# Reshaping a minibinder against a HigA antidote protein

The surface covered by our binder was mostly helical, with a hydrophobic patch, an acidic stretch beside it and an N-terminal loop along the edge. It belonged to a bacterial HigA family addiction module antidote protein.

The target sequence was: MRKHTPIHPGETLNEDFLKPLKMSARALAAHIDVPANRITRIVKGETAITADTAVRLEQAFGVSAKVWLGLQAQYELIKTLAATKGRKKIKPLLAA

Our starting minibinder, 63 residues long, was: SKADLLQFIRVWPEIALKAYGGDAADFDYDELVEIVNTLDEDEALYQLTEEMRRFRRERRRRR

Co-folded model of the target and the binder:
Amino acid sequence: MRKHTPIHPGETLNEDFLKPLKMSARALAAHIDVPANRITRIVKGETAITADTAVRLEQAFGVSAKVWLGLQAQYELIKTLAATKGRKKIKPLLAA
Amino acid sequence: SKADLLQFIRVWPEIALKAYGGDAADFDYDELVEIVNTLDEDEALYQLTEEMRRFRRERRRRR
């Protein structure tokens, strides 16, 4: 995890779905009935994929909402681990 | 779940074919299935994403 480069799910959406399909962010937004700026901000890496967007993307592309949310969670975790590399460690409260 | 990841990789070959044409034969679906089946779910998800990035980088360079 700490060695991984964070990959925003908006990059995956744009580079691996929209661009290959020659579909604009605006066209996708219209297709899934959301404001266009929601999709453009996700593609730019400025905002997260929310659960609502993930459910709509599942219907549009057949990729599970859990996969979209997993990409988002993984991005946040990798980014946080990189940002907290020098942070004082917290002692475990539980053995396991 | 791993089932969700397997569903995900079934979509990717279709998109790759549309983007890159007849070179879809270079797409190693069995490698992606092995990633899903042999790694923890979180690591598998990361490695699938990295493989997709590598694939599109290679295809862009050939154009």

Binder helix 1 laid F8, V11 and I15 over the patch around target F17 and V63. Binder helix 4 set L45 and Y46 against the region around target L71 and I7, then offered arginines to target E11, E15 and D16.

Every structure and every shift in binding came from computation, not from experiment. A script made each mutant from the best design so far, which we will call the template.

## 1. E43L

The predicted verdict on E43L was that binding worsened. Binder E43, on helix 4, had formed a hydrogen bond with target H4. Leucine's side chain cannot do that, which may explain the loss, although the mutant could not be placed reliably on the target. We kept the starting design.

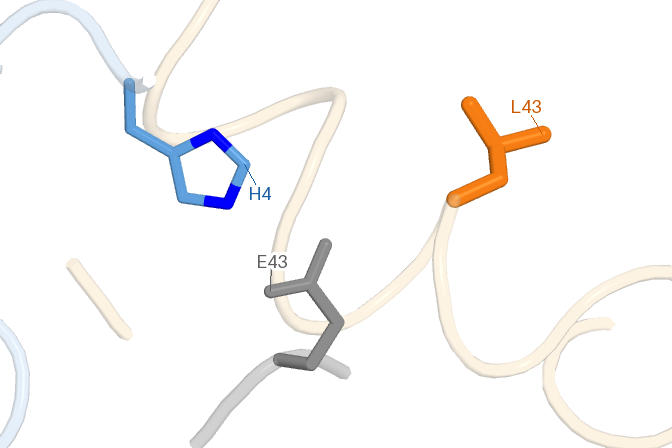
E43L near target H4, overlaid on the template's pose, with the old side chain gray, the new one orange and the target's residues blue. The close-ups each come from a single predicted structure, whose polar contacts are dashed; some don't hold up in repeat predictions, and the text doesn't count them.

## 2. K18F and L45V

Under K18F and L45V, computed affinity went down sharply. Binder K18 had only grazed target P20 and L21, whereas L45 had nestled against target G70 and L71. The shorter valine may have fallen short of that surface, but with paired mutations and no dependable pose, blame stayed unassigned. Neither was kept.

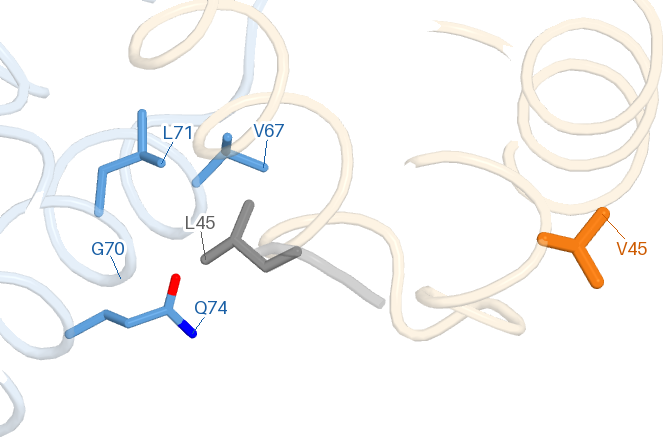
L45V overlaid on the template's pose, with target V67, G70, L71 and Q74.

## 3. D4L and A19D

The modelled grip of the D4L and A19D mutant loosened. Binder D4 had hydrogen-bonded to target S64, and A19 had rested on target P20. The new placement was uncertain, but removing a polar partner or putting a charge beside a proline ring could each have been costly. The template stood.

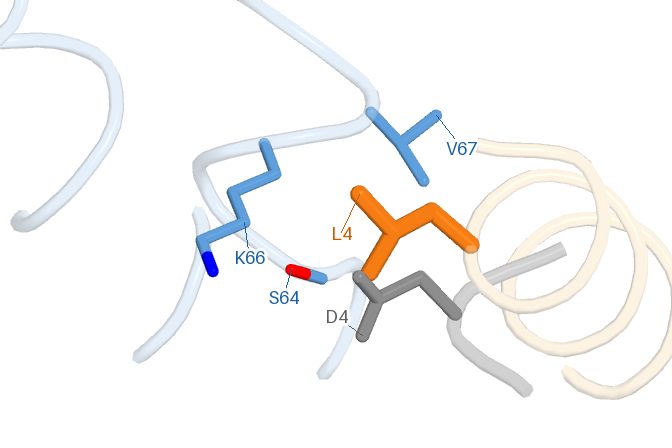
D4L with target S64, K66 and V67.

## 4. R53W and R56K

With R53W and R56K, binding was expected to be poorer. Both binder arginines had formed salt bridges with target E11, and R56 also with D16. Tryptophan has no charge, and lysine offers fewer hydrogen bonds than arginine, so that network plausibly suffered. No trustworthy pose emerged, and the pair was dropped.

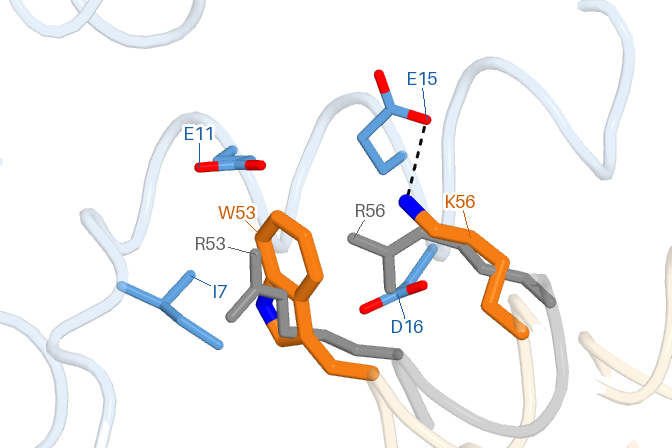
R53W and R56K with target I7, E11, E15 and D16.

## 5. L6F and E50L

For L6F with E50L, the computed verdict was improved binding. Binder position 6 had no lasting target contact before or after. At position 50, glutamate had leaned on target I7, while leucine only brushed it. A nonpolar neighbor might suit isoleucine, but the contacts did not explain the gain. Both mutations entered the template.

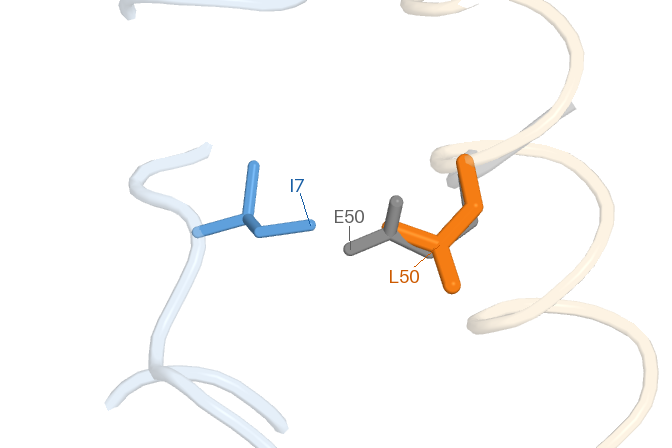
E50L with target I7.

## 6. Q7E and L50Y

Under Q7E and L50Y, predicted affinity fell. Binder Q7 had hydrogen-bonded to the backbone of target G62, and if its amide was the donor, glutamate could not have replaced it. Tyrosine also added bulk where L50 had skimmed target I7. Without a reliable pose, either explanation remained possible, and we kept neither mutation.

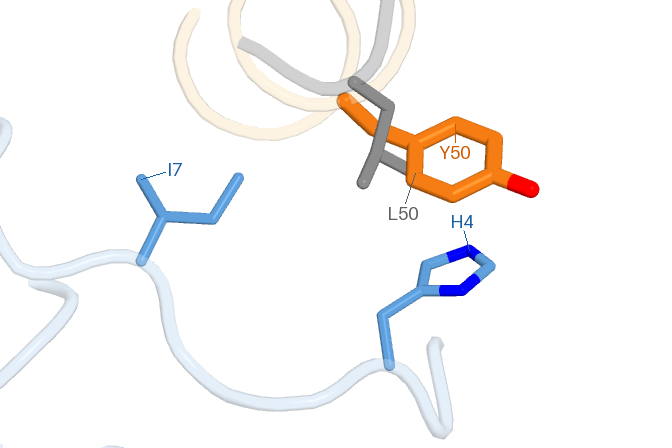
L50Y with target H4 and I7.

## 7. L50F and R60P

The predicted hold of the L50F and R60P mutant weakened. A large ring replaced the leucine near target I7, and the binder lost the arginine that had paired with target E15. Proline also tends to break helices and may have frayed helix 4. The pose was unresolved, and the template stayed.

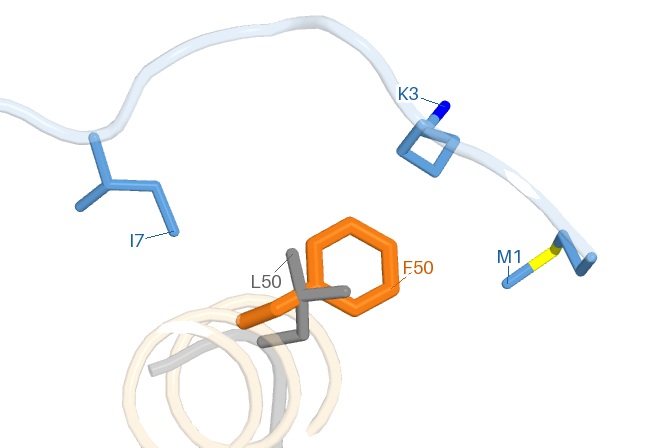
L50F with target M1, K3 and I7.

## 8. W12K

With W12K, binding was expected to be comparable. Binder W12, on helix 1, had scarcely reached target D16. Lysine formed a salt bridge with D16, hydrogen-bonded to its backbone and lay against both D16 and F17. Perhaps the cost of stripping water from those charges cancelled the benefit. The template retained tryptophan.

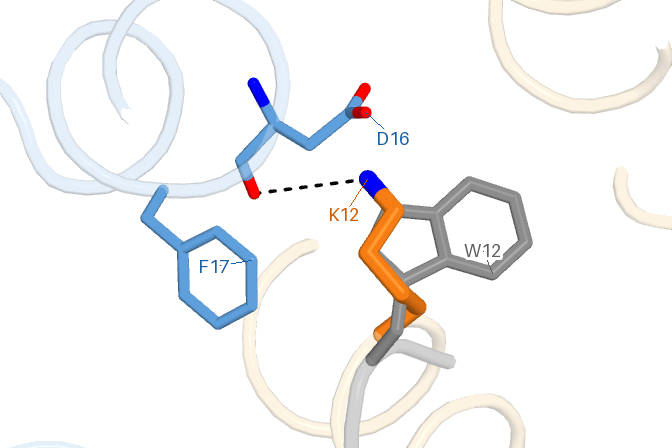
W12K with target D16 and F17.

## 9. D42E

The modelled verdict on D42E was steady binding. Binder D42 had hydrogen-bonded to target Q74 through its own backbone, and glutamate preserved that bond while also reaching target M1. With the charge unchanged too, the extra touch apparently mattered little. We stayed with aspartate.

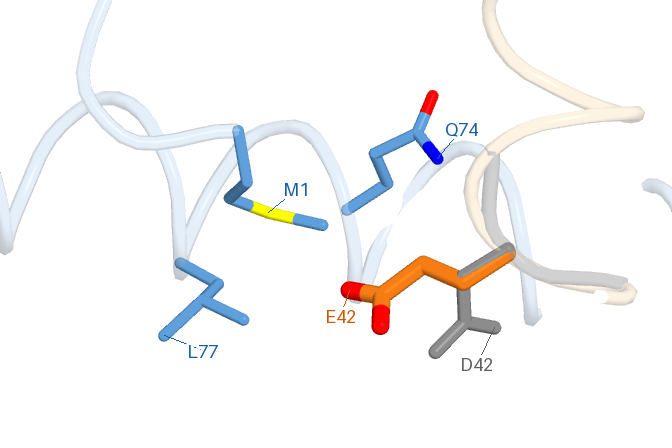
D42E with target M1, Q74 and L77.

## 10. W12L

Under W12L, computed affinity went up. The binder traded a faint contact with target D16 for a faint one with F17. Over on helix 4, the backbone of binder Y46 gained a hydrogen bond to target Q74, and L50 settled against target I7. A compact, nonpolar side chain may have let the whole binder seat better. This mutant became the template.

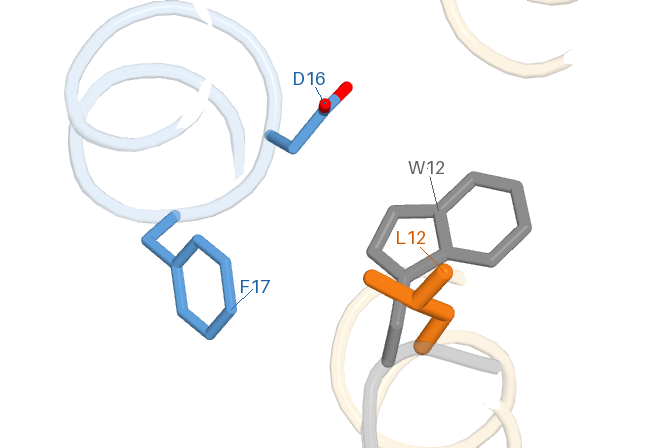
W12L with target D16 and F17.

## 11. D42Y

The modelled grip of the D42Y mutant slackened. Tyrosine kept the backbone bond to target Q74 and added packing against Q74 and L77, but binder Y46 lost its own backbone bond to Q74. The ring may have nudged the helix, or the negative charge may have been useful. D42 remained.

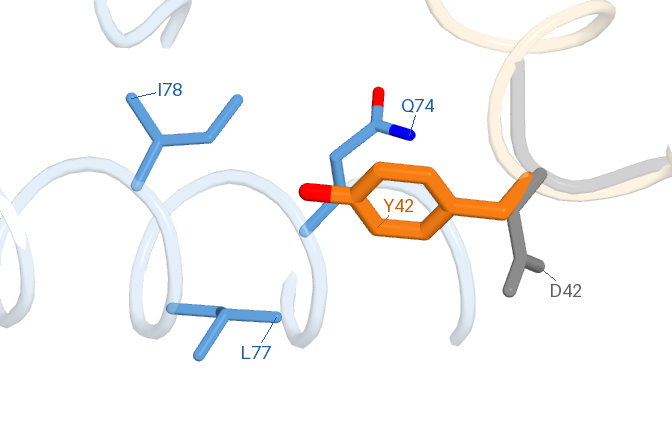
D42Y with target Q74, L77 and I78.

## 12. L50D and R59E

With L50D and R59E, binding was predicted to be poorer. Binder L50 had sat against target I7, which aspartate hardly reached, while position 59 had no persistent contact in either form. Lost packing could have been responsible, as could extra negative charge on a helix facing acidic target residues. Both were discarded.

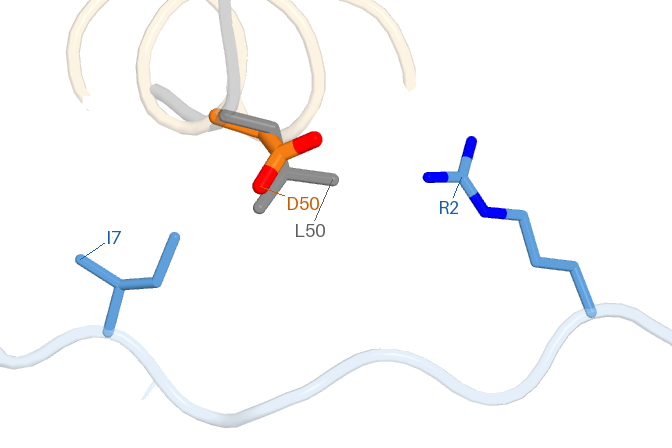
L50D with target R2 and I7.

## 13. M52N and R60Y

For M52N with R60Y, the predicted verdict was worse binding. Asparagine kept binder M52's contact with target D16 and added a hydrogen bond. Tyrosine, however, gave up R60's salt bridge to target E15 and found no regular partner. That loss may have outweighed any relief from repulsion by target K19, though neither mutation was tested alone. The template was unchanged.

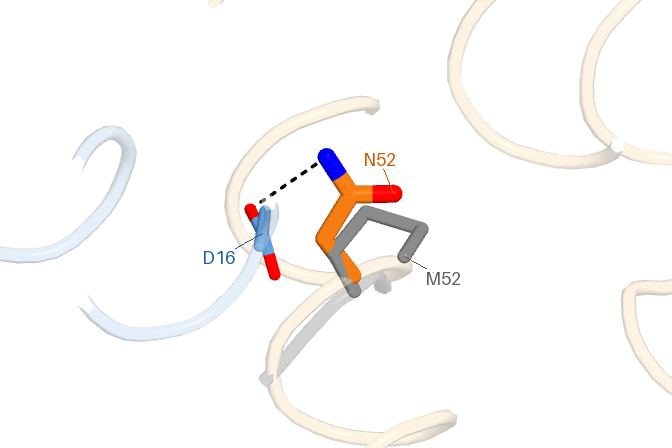
M52N with target D16.

## 14. K18V

Under K18V, predicted affinity rose. In the template, binder K18 had rested against target L21, yet valine made no lasting contact. Instead, helix 1 met the target differently: F8 gained target T12, and P13 gained D16 and F17, while V11 left target V63, and I15 left F17 and P20. The benefit was presumably indirect, and we carried V18 forward.

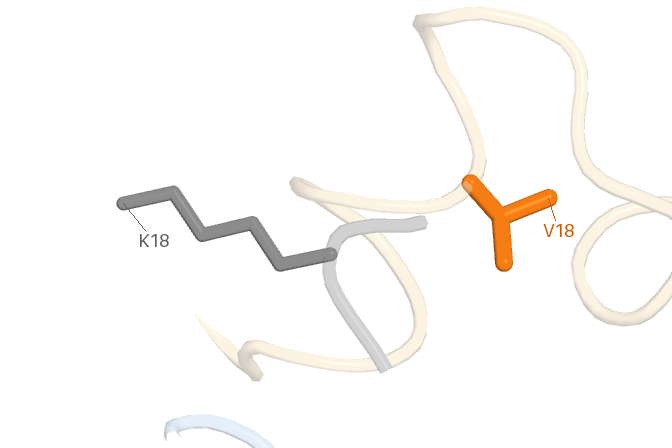
K18V, with the previous binder overlaid on the new pose and no target residue near enough to draw.

## 15. L45A and Y46H

The computed grip of the L45A and Y46H mutant loosened greatly. Binder L45 had fitted against target G70, L71 and Q74. Y46 had lain among target H4, I7 and I78, hydrogen-bonding to the backbone of T5. Shrinking both probably removed a central anchor, and no convincing pose was found. We kept the template.

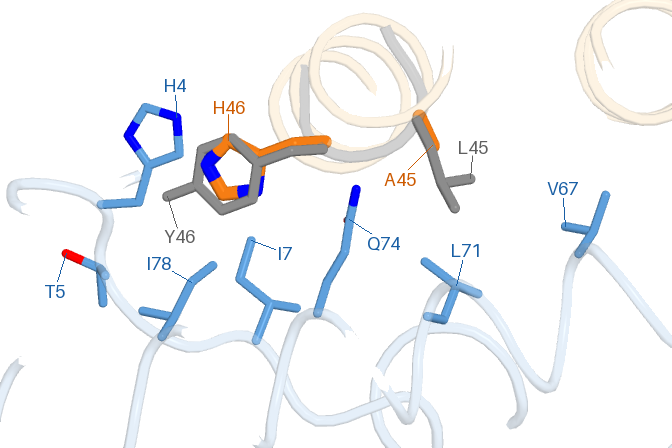
L45A and Y46H overlaid on the template's pose, with target H4, T5, I7, V67, L71, Q74 and I78.

## 16. P13R and R63Q

With P13R and R63Q, binding was expected to be far better. Binder P13 had pressed against target D16, F17, P20 and L21, whereas arginine made no sustained contact. Position 63, at the tail, had none before or after. Meanwhile, binder V11 came to rest on target F17 and V63, and I15 returned to F17. Removing proline may have let helix 1 present its hydrophobic face better, but the credit belonged to the pair. Both joined the template.

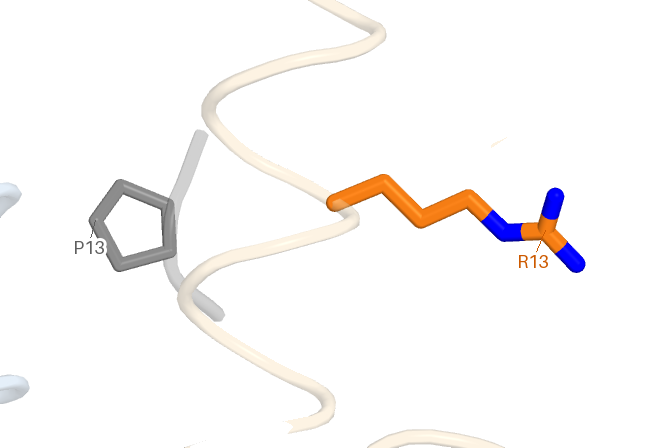
P13R, with the previous binder overlaid on the new pose and no target residue within drawing range.

## 17. A19L and L45A

The computed verdict on A19L with L45A was that binding worsened. Binder position 19 touched target P20 either way. Alanine at 45, however, lost target G70 and only grazed L71 and Q74, while binder T49 picked up contact with L71. Thinner packing at 45 seemed the likelier cause, consistent with the other mutants that shortened this leucine. Neither mutation was retained.

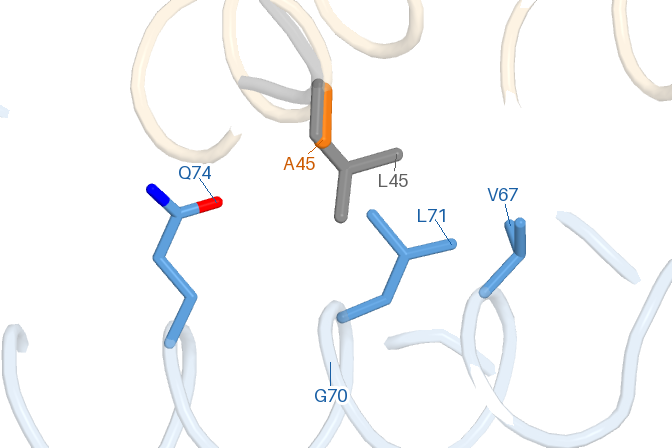
L45A with target V67, G70, L71 and Q74.

## 18. D4G and D42L

Under D4G and D42L, predicted affinity dropped steeply. Binder D4 had lain against target S64, and the backbone of D42 had bonded to target Q74. Glycine may have destabilized helix 1, and leucine, like tyrosine earlier, removed the charge at 42. The pose was too uncertain to support either idea, and the pair was set aside.

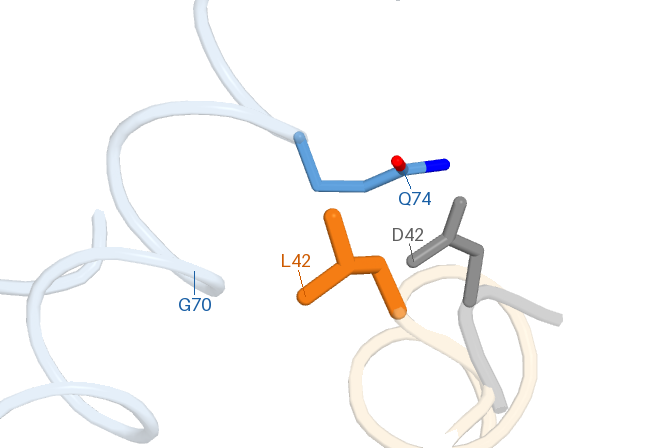
D42L with target G70 and Q74.

## What the predictions favored

The best design was mutant 16, carrying L6F, W12L, P13R, K18V, E50L and R63Q. It was predicted to bind far better than the start, with a confidently modelled interface.

Its sequence was: SKADLFQFIRVLREIALVAYGGDAADFDYDELVEIVNTLDEDEALYQLTLEMRRFRRERRRRQ

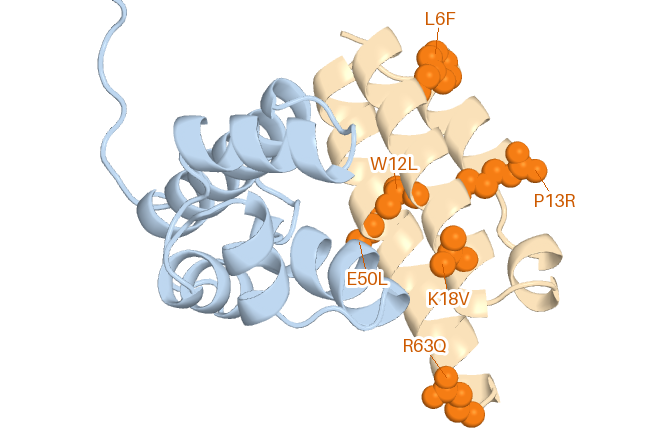
The final complex, with the target pale blue, the binder pale orange and side chains that differ from the start as orange spheres.

So what did this target want? On binder helix 1, the predictions favored a nonpolar face of F8, V11, L12 and I15 around target F17, with A19 beside target P20. Polar D4 and Q7 met target S64 and the G62 backbone. Of these positions, only 12 was varied alone, and leucine did better there than tryptophan or lysine. Valine at 18 and the pair that removed P13 apparently helped without direct contact, perhaps by changing how the helix sat.

On helix 4, the predictions favored a full-sized leucine at 45 against target G70 and L71, tyrosine at 46 between the target's N-terminal loop and I78, and leucine at 50 beside target I7. Around these went an acidic residue at 42, a hydrogen-bonding side chain at 43 for target H4, and arginines at 53 and 56 for the acidic stretch.

The changes to avoid, inferred largely from paired mutations, were shrinking positions 45 and 46, putting rings or negative charge at 50, replacing the polar edge residues with greasy ones, and giving up the arginines that faced the target's acids.